# Nanobody recognition of an acyl carrier-related protein

The target is the peptide maturation system acyl carrier-related protein from Eubacteriales.

Target sequence: MNIEVINEKLLKIFESRFDMDLSESWEEVQDEHFLGSKMRMAPRDLLYLHSDIEKEFNIKISQEHIISGKFNSLNNIINIISYGLKEKESEVEGKKVS

Starting nanobody, numbered sequentially: QVQLVESGGGSVQPGESLRLSCQASGRISSFLFVAWYRQAPGKQRELVARILHNGATEYGDSAWGRFTISRDNTRNTVYLQMTSLNVEDTAVYYCNGFTVSDTSATETYDYWGRGTQVTVSS

The predicted pose of the binder on its target:
């Protein structure tokens, strides 16, 4: 359920930005390199993807992740998104008002 | 409402091993992270280990090299295999699940178990 919200947002990004429908192929391609033979994206597509993700999830993605090559598959970017969301939580984490 | 239930704690001697289990009432694979934290009396809670949705793992300094986190999606369970235990490992161990809401990927939630006691003494 909850990770599916992230997957649905990524599906919409890929459809709207790249005209790619990953809904039936998700499990097959989720670990495939974006620039590889199955996904066939160009390096410039990753720049658009980076920007769209930061906007859609309201997070900042560190340049270290982009430069190190970790911004390269659906499962890897889900990890990056997860850290970005957790980092925002930690900025107010000292004590959560509860 | 998701519940996390820890088990497998107990008393052991230094050098022995324990395996902790965290079982979820909902689907464990839908969390972004599942983690083990621990808190000894008078100390702050600290990260022991974390497993991401894709199976990648991360360890806190105190656990590195001795503990292994793993996930079994079919049993809906996350494990912490602890080896070479010492007195400093005595603590309550908590399971934590980090995720987003059903309707918003920017609304985050932490779920916590009630904890399981691990005691290492000779």
């Amino acid at each position: 359920m909850n990770i599916e919200v992230i997957n649905e947002k990524l599906l919409k990004i890929f459809e709207s930005r790249f005209d790619m429908d990953l809904s039936e192929s998700w499990e097959e391609v989720q670990d495939e390199h974006f620039l590889g033979s199955k996904m066939r994206m160009a390096p410039r597509d990753l720049l658009y993807l980076h920007s769209d993700i930061e906007k859609e999830f309201n997070i900042k993605i560190s340049q270290e992740h982009i430069i190190s090559g970790k911004f390269n598959s659906l499962n890897n970017i889900i990890n990056i998104i997860s850290y970005g969301l957790k980092e925002k939580e930690s900025e107010v984490e000292g004590k959560k008002v509860s | 409402q998701v519940q996390l239930v820890e088990s497998g704690g107990g008393s052991v001697q230094p050098g022995e091993s324990l395996r902790l289990s965290c079982q979820a009432s909902g689907r464990i694979s839908s969390f972004l992270f599942v983690a083990w934290y621990r808190q000894a009396p008078g100390k702050q809670r600290e990260l022991v280990a974390r497993i991401l949705h894709n199976g990648a793992t991360e360890y806190g300094d105190s656990a590195w090299g001795r503990f292994t986190i793993s996930r079994d999606n079919t049993r809906n369970t996350v494990y912490l295999q602890m080896t070479s235990l010492n007195v400093e490992d005595t603590a309550v161990y908590y399971c934590n699940g980090f995720t987003v809401s059903d309707t918003s990927a920017t609304e985050t939630y932490d779920y916590w178990g009630r904890g399981t006691q691990v005691t290492v003494s000779s």

All structures and binding outcomes here are computational predictions, and none comes from an assay.

## 1. T57I and V100L

T57I with V100L is inferior by the score to the starting design, which remains the reference. Binder T57 in CDR2 has no stable contact, while V100 in CDR3 packs against target N2 and I6 and hydrogen-bonds to N2 through its backbone. The variant cannot be placed reliably. Leucine may fit poorly there, but neither mutation is tested alone.

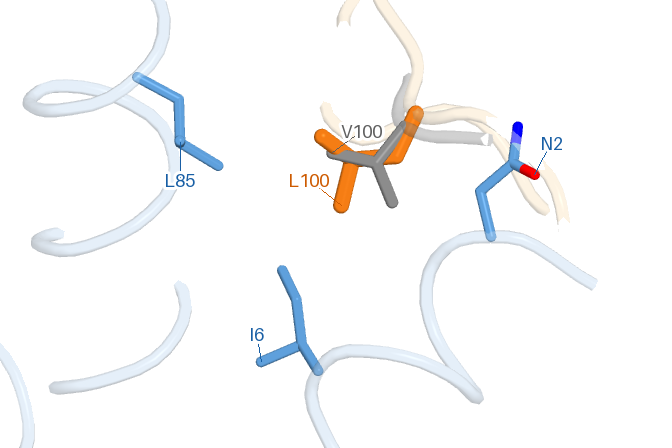
V100L near target N2, I6 and L85, with the old side chain gray, the new one orange and target residues blue. Throughout, dashed lines are the polar contacts of just the one model drawn; a bond that most other predictions lack is treated as absent in the text.

## 2. F98I and T99S

Combining F98I and T99S in CDR3 is predicted to be very damaging and is dropped. Binder F98 lies against target L85, K86 and E89, and T99 hydrogen-bonds to target N2. The variant's binding mode is uncertain. Serine keeps a hydroxyl, whereas isoleucine gives up the broad aromatic face, perhaps the costlier change.

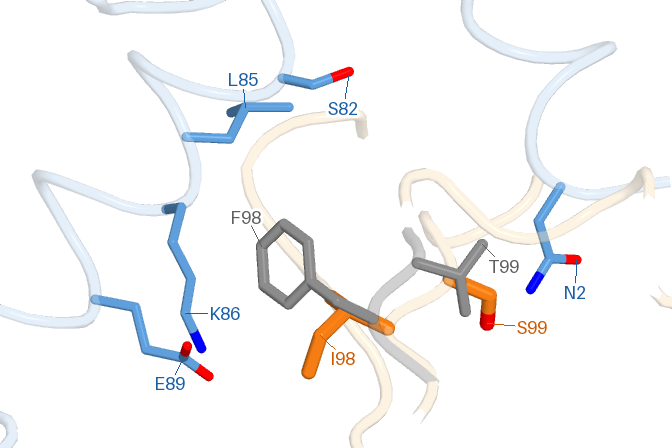
F98I and T99S overlaid on the reference pose, near target N2, L85, K86 and E89.

## 3. S30G and T99N

S30G plus T99N is predicted to be tolerated, without displacing the reference. In CDR1, binder position 30 trades a backbone hydrogen bond with target I3 for marginal contact with N2. Binder N99 still packs against target N2 but lacks threonine's hydrogen bond. New contacts from binder R50 to target Y83 and binder N96 to target K86 may offset these and other losses.

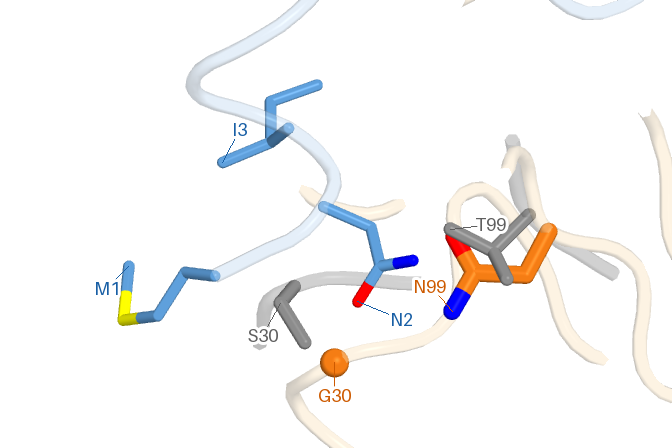
S30G and T99N beside target M1, N2 and I3.

## 4. H53I and N54A

The CDR2 pair H53I and N54A is expected to reduce affinity sharply and is discarded. Binder H53 packs against target I3, N75 and I78 and hydrogen-bonds to N75 and N79, while binder N54 also bonds to N79. No dependable pose emerges. Neither new side chain can hydrogen-bond, which plausibly leaves the target's amides unsatisfied.

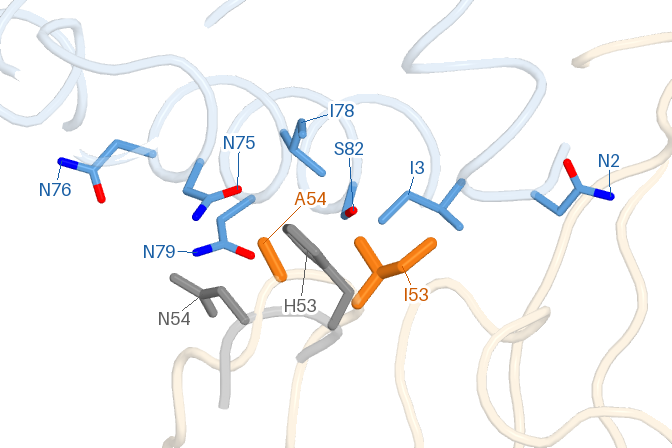
H53I and N54A near target I3, N75, I78 and N79.

## 5. F98S and T108D

F98S with T108D is far inferior by the score, so the reference stands. Both CDR3 positions face target L85 and E89, though T108 only grazes them. The variant's placement is unresolved. Serine removes most of the packing surface at position 98, and aspartate may be repelled by target E89.

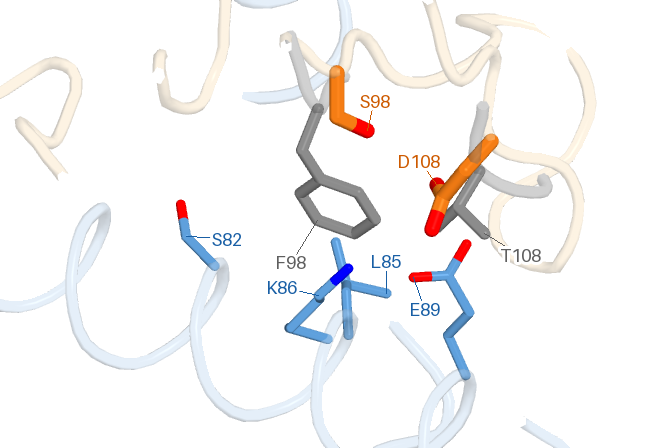
F98S and T108D overlaid on the reference pose, near target L85, K86 and E89.

## 6. S30N, A56F and D102Q

Together, S30N, A56F and D102Q are expected to help, and this variant becomes the reference. Binder N30 packs against target N2, replacing the backbone bond to I3. F56 in CDR2 only brushes target N79, as alanine did. In CDR3, Q102 exchanges aspartate's packing on target M1 for light contact with N2 and V5. Binder H53 loses its hydrogen bonds, so the contacts do not readily explain the gain.

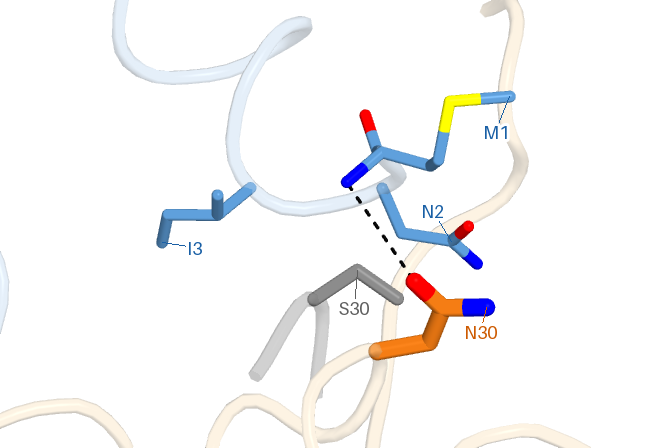
S30N beside target M1, N2 and I3.

## 7. R50L, N96L and F98Y

R50L, N96L and F98Y are jointly expected to hurt badly and are not kept. Binder R50 in CDR2 rests against target Y83, N96 in CDR3 skims target K86, and F98 covers target L85 and K86. The variant has no trustworthy pose. The leucines remove polar groups near a tyrosine and a lysine, while the added hydroxyl may crowd position 98.

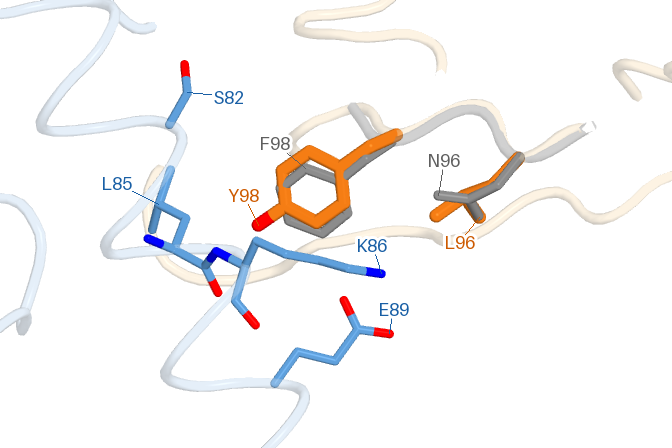
F98Y and N96L overlaid on the reference pose, near target L85 and K86.

## 8. E58D, F98Y and V100A

The set E58D, F98Y and V100A is predicted to be strongly damaging, leaving the reference unchanged. Binder E58 in CDR2 hydrogen-bonds to target Y83, which the shorter aspartate may not reach. Alanine offers target N2 less surface than valine, and tyrosine again alters the ring against target L85 and K86. With the pose undetermined, any of these could contribute.

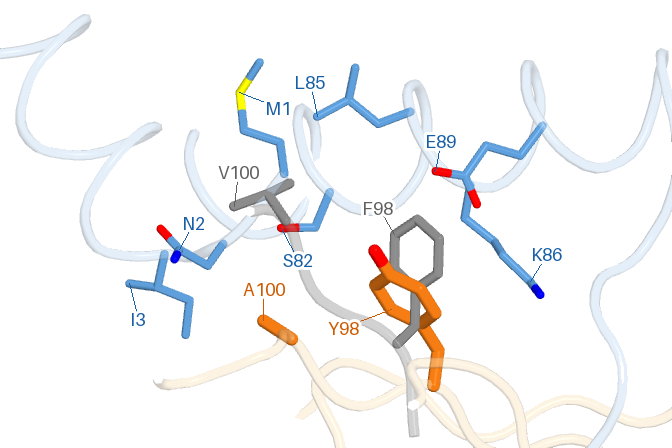
F98Y and V100A near target N2, L85 and K86.

## 9. F33L and N54P

F33L with N54P is expected to enhance affinity and becomes the reference. In CDR1, leucine preserves the packing on target K86, so a ring appears unnecessary. Proline gives up a hydrogen bond to target N79 and packs against N75. Nearby, binder H53 gains a hydrogen bond to target N75 and a backbone bond to N79, and binder F56 settles against N75, although binder T106 leaves target F57. Proline may stiffen CDR2 in a useful shape, but its effect is not isolated.

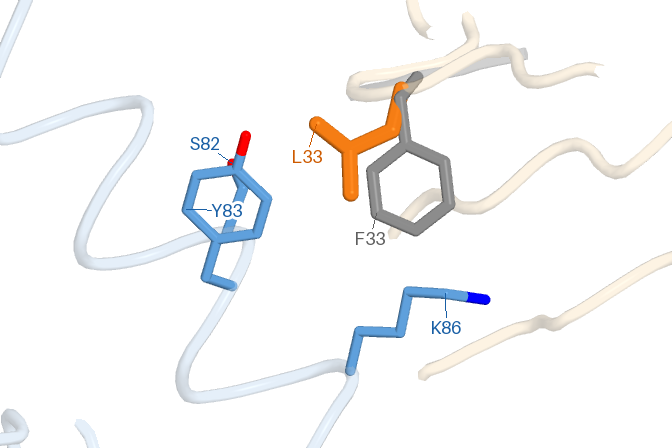
F33L beside target S82, Y83 and K86.

## 10. L52A and A105V

Pairing L52A with A105V is expected to reduce affinity greatly, and neither is retained. Binder L52 in CDR2 packs against target N79, and A105 in CDR3 against target K9 and F57. The variant is not placed convincingly. One mutation trims a contact, while the other adds branching where space may be limited.

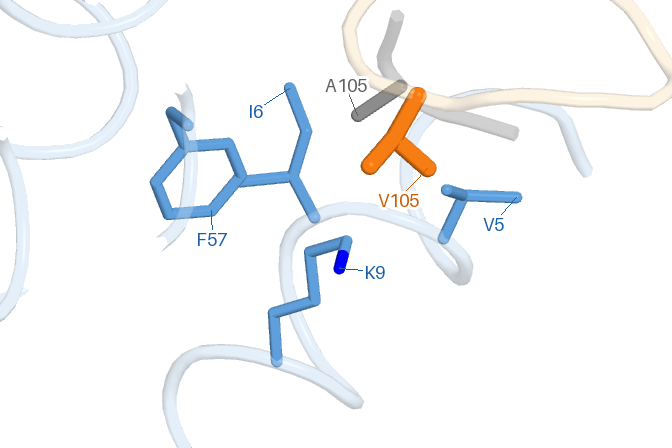
A105V overlaid on the reference pose, near target V5, I6, K9 and F57.

## 11. L32N and T103G

L32N with T103G proves far inferior by the score and is set aside. Binder L32 in CDR1 packs against target I3, I6 and S82, whereas T103 in CDR3 hardly reaches target V5. The new pose is uncertain. A polar amide probably suits the isoleucine patch poorly, though glycine could also loosen CDR3.

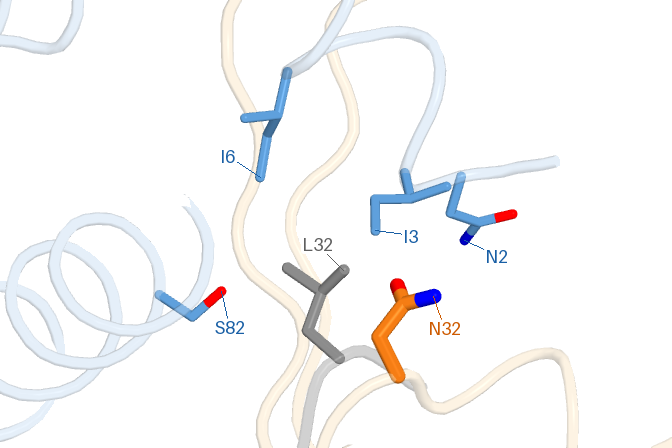
L32N overlaid on the reference pose, near target I3, I6 and S82.

## 12. L52A and E58N

L52A, now with E58N, is predicted to be highly damaging, and the reference holds. Alanine shortens the side chain resting on target N79, and asparagine removes the charge from binder E58, which has no persistent contact in this reference. No reliable pose results, and the contacts do not account for so large a decline.

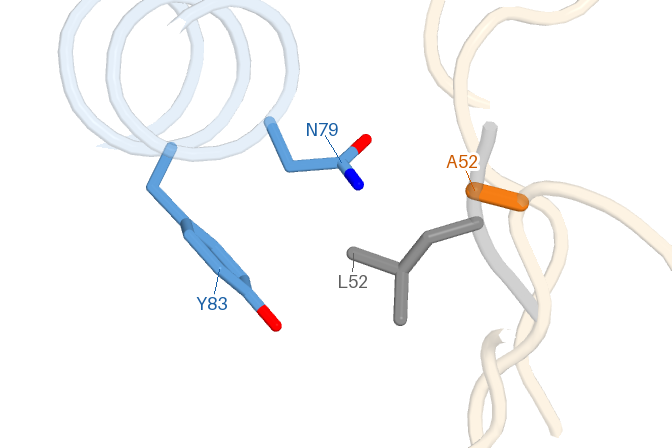
L52A overlaid on the reference pose, near target N79 and Y83.

## 13. T103S and A105V

T103S plus A105V is expected to hurt considerably and is rejected. Binder S103 loses threonine's faint contact with target V5. V105 keeps target K9 and F57 and adds V5 and L85, but binder T108 loses a hydrogen bond to target E89 and binder F56 leaves target N75. Both variants with A105V fare poorly, suggesting that its extra bulk disturbs the wider fit.

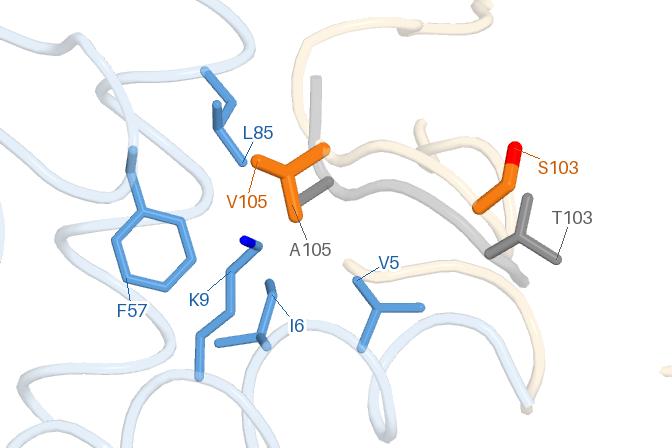
A105V and T103S near target V5, K9, F57 and L85.

## 14. L52A, P54N and T103S

The combination of L52A, P54N and T103S is about level by the score, so the reference stays. Binder A52 only grazes target N79 and Y83, and S103 remains marginal at target V5. Binder N54 restores its hydrogen bond to target N79, while binder H53 loses its backbone bond there. L52A and T103S can thus be accommodated in this setting, which casts more suspicion on A105V in trials 10 and 13.

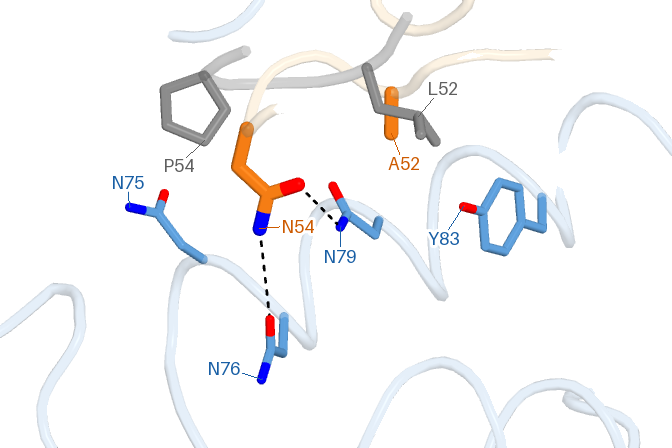
P54N and L52A near target N75, N79 and Y83.

## 15. H53S, P54H and V100Q

H53S, P54H and V100Q are expected to reduce affinity severely and are not adopted. Serine is probably too small to span target I3, N75 and I78 as binder H53 does. Histidine replaces the proline against target N75, and glutamine replaces the valine whose backbone bonds to target N2. Without a credible pose, their effects cannot be separated.

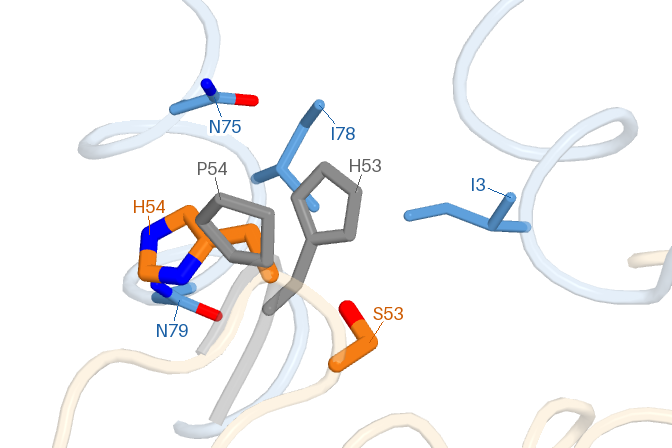
H53S and P54H overlaid on the reference pose, near target I3, N75, I78 and N79.

## 16. N30R and L33I

In CDR1, N30R with L33I is predicted to be very damaging, and the reference is retained. Binder N30 packs against target N2, and L33 against target K86. The variant's orientation is unclear. Arginine may be too long or unsuitably charged near the target's amino terminus, and isoleucine's branch close to the backbone could distort the loop.

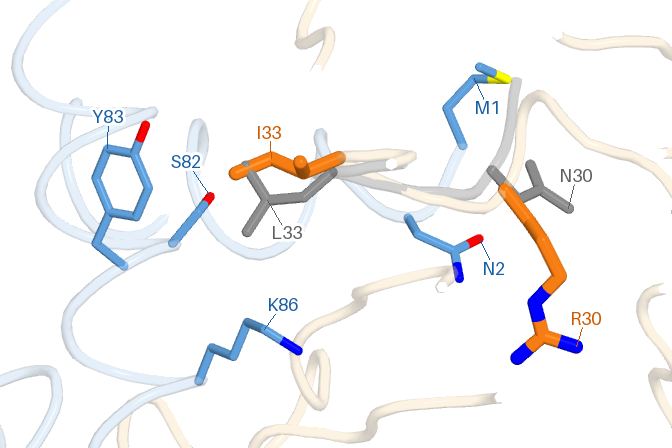
L33I and N30R overlaid on the reference pose, near target N2, Y83 and K86.

## 17. N30D and T106S

N30D with T106S is predicted to be advantageous and becomes the reference. Binder D30 keeps the packing on target N2 and adds a backbone hydrogen bond to it. Position 106 in CDR3 has no lasting contact before or after, and binder A105 loses touch with target K9. The new bond is a plausible source of the gain, although T106S may act indirectly.

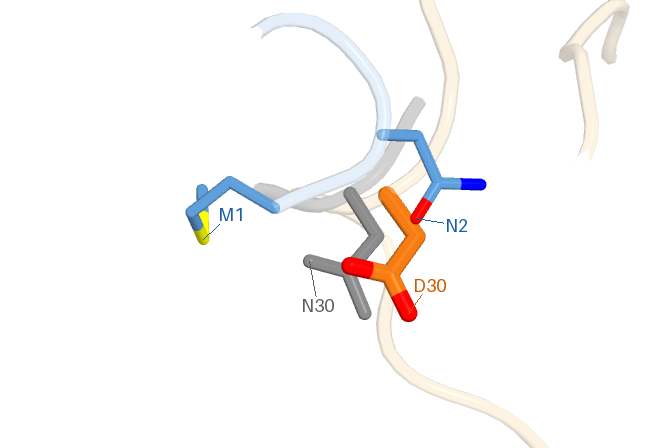
N30D beside target M1 and N2.

## 18. F98Y and Y111F

F98Y with Y111F is far inferior by the score and is not carried forward. Binder F98 packs against target L85 and K86, while Y111 in CDR3 has no consistent contact. The variant lacks a well-defined pose. Every variant containing F98Y fares badly, suggesting little room for a hydroxyl, though the mutation never appears alone.

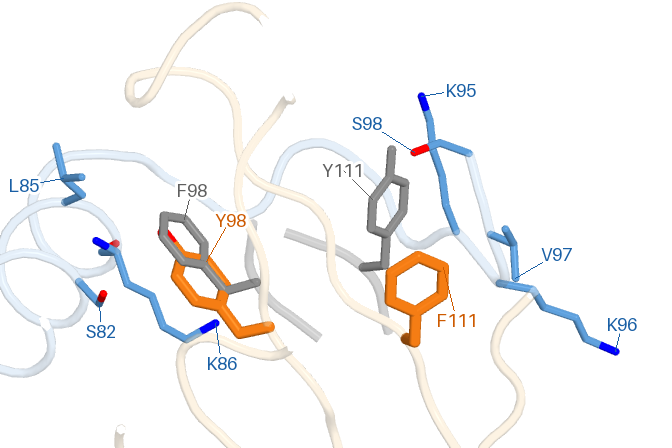
F98Y and Y111F near target L85, K86 and V97.

## The resulting design

The best design comes from trial 17 and differs from the start by S30D, F33L, N54P, A56F, D102Q and T106S. It is far superior to the start by the score, and its interface is predicted with moderate confidence.

Final sequence: QVQLVESGGGSVQPGESLRLSCQASGRISDFLLVAWYRQAPGKQRELVARILHPGFTEYGDSAWGRFTISRDNTRNTVYLQMTSLNVEDTAVYYCNGFTVSQTSASETYDYWGRGTQVTVSS

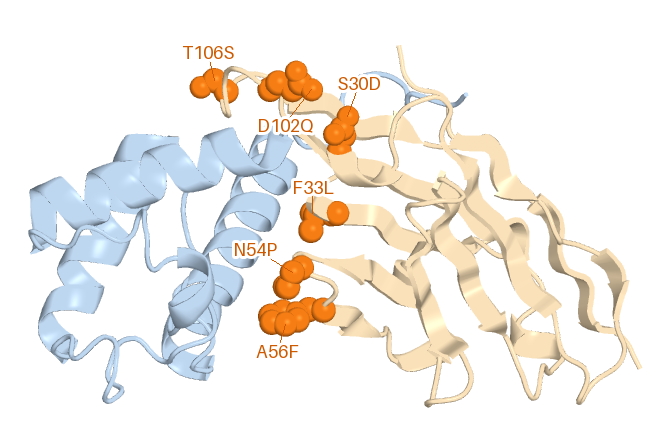
The final complex, with the target pale blue, the binder pale orange and the changed side chains as orange spheres.

## What the target wants

Near the target's amino terminus, the predictions favor hydrophobic binder L32 against I3 and I6, with D30, T99 and the backbone of V100 hydrogen-bonding to N2. At target N75, I78 and N79, they favor binder H53, which both packs and hydrogen-bonds, supported by P54 and F56 against N75.

Further along the target, Y83 takes hydrogen bonds from binder R50 and E58. Target L85 and K86 suit the plain aromatic ring of binder F98. The lysine also packs against binder L33, hydrogen-bonds to N96 and forms a salt bridge with D110, while target E89 pairs with the neutral hydroxyl of binder T108.

The predictions disfavor replacing binder F98, H53 or V100, making position 32 polar, placing arginine at 30 or enlarging A105 beside target F57. These cautions are inferences from combined mutations. Added contacts alone do not make a design better, as the A105V variant in trial 13 shows.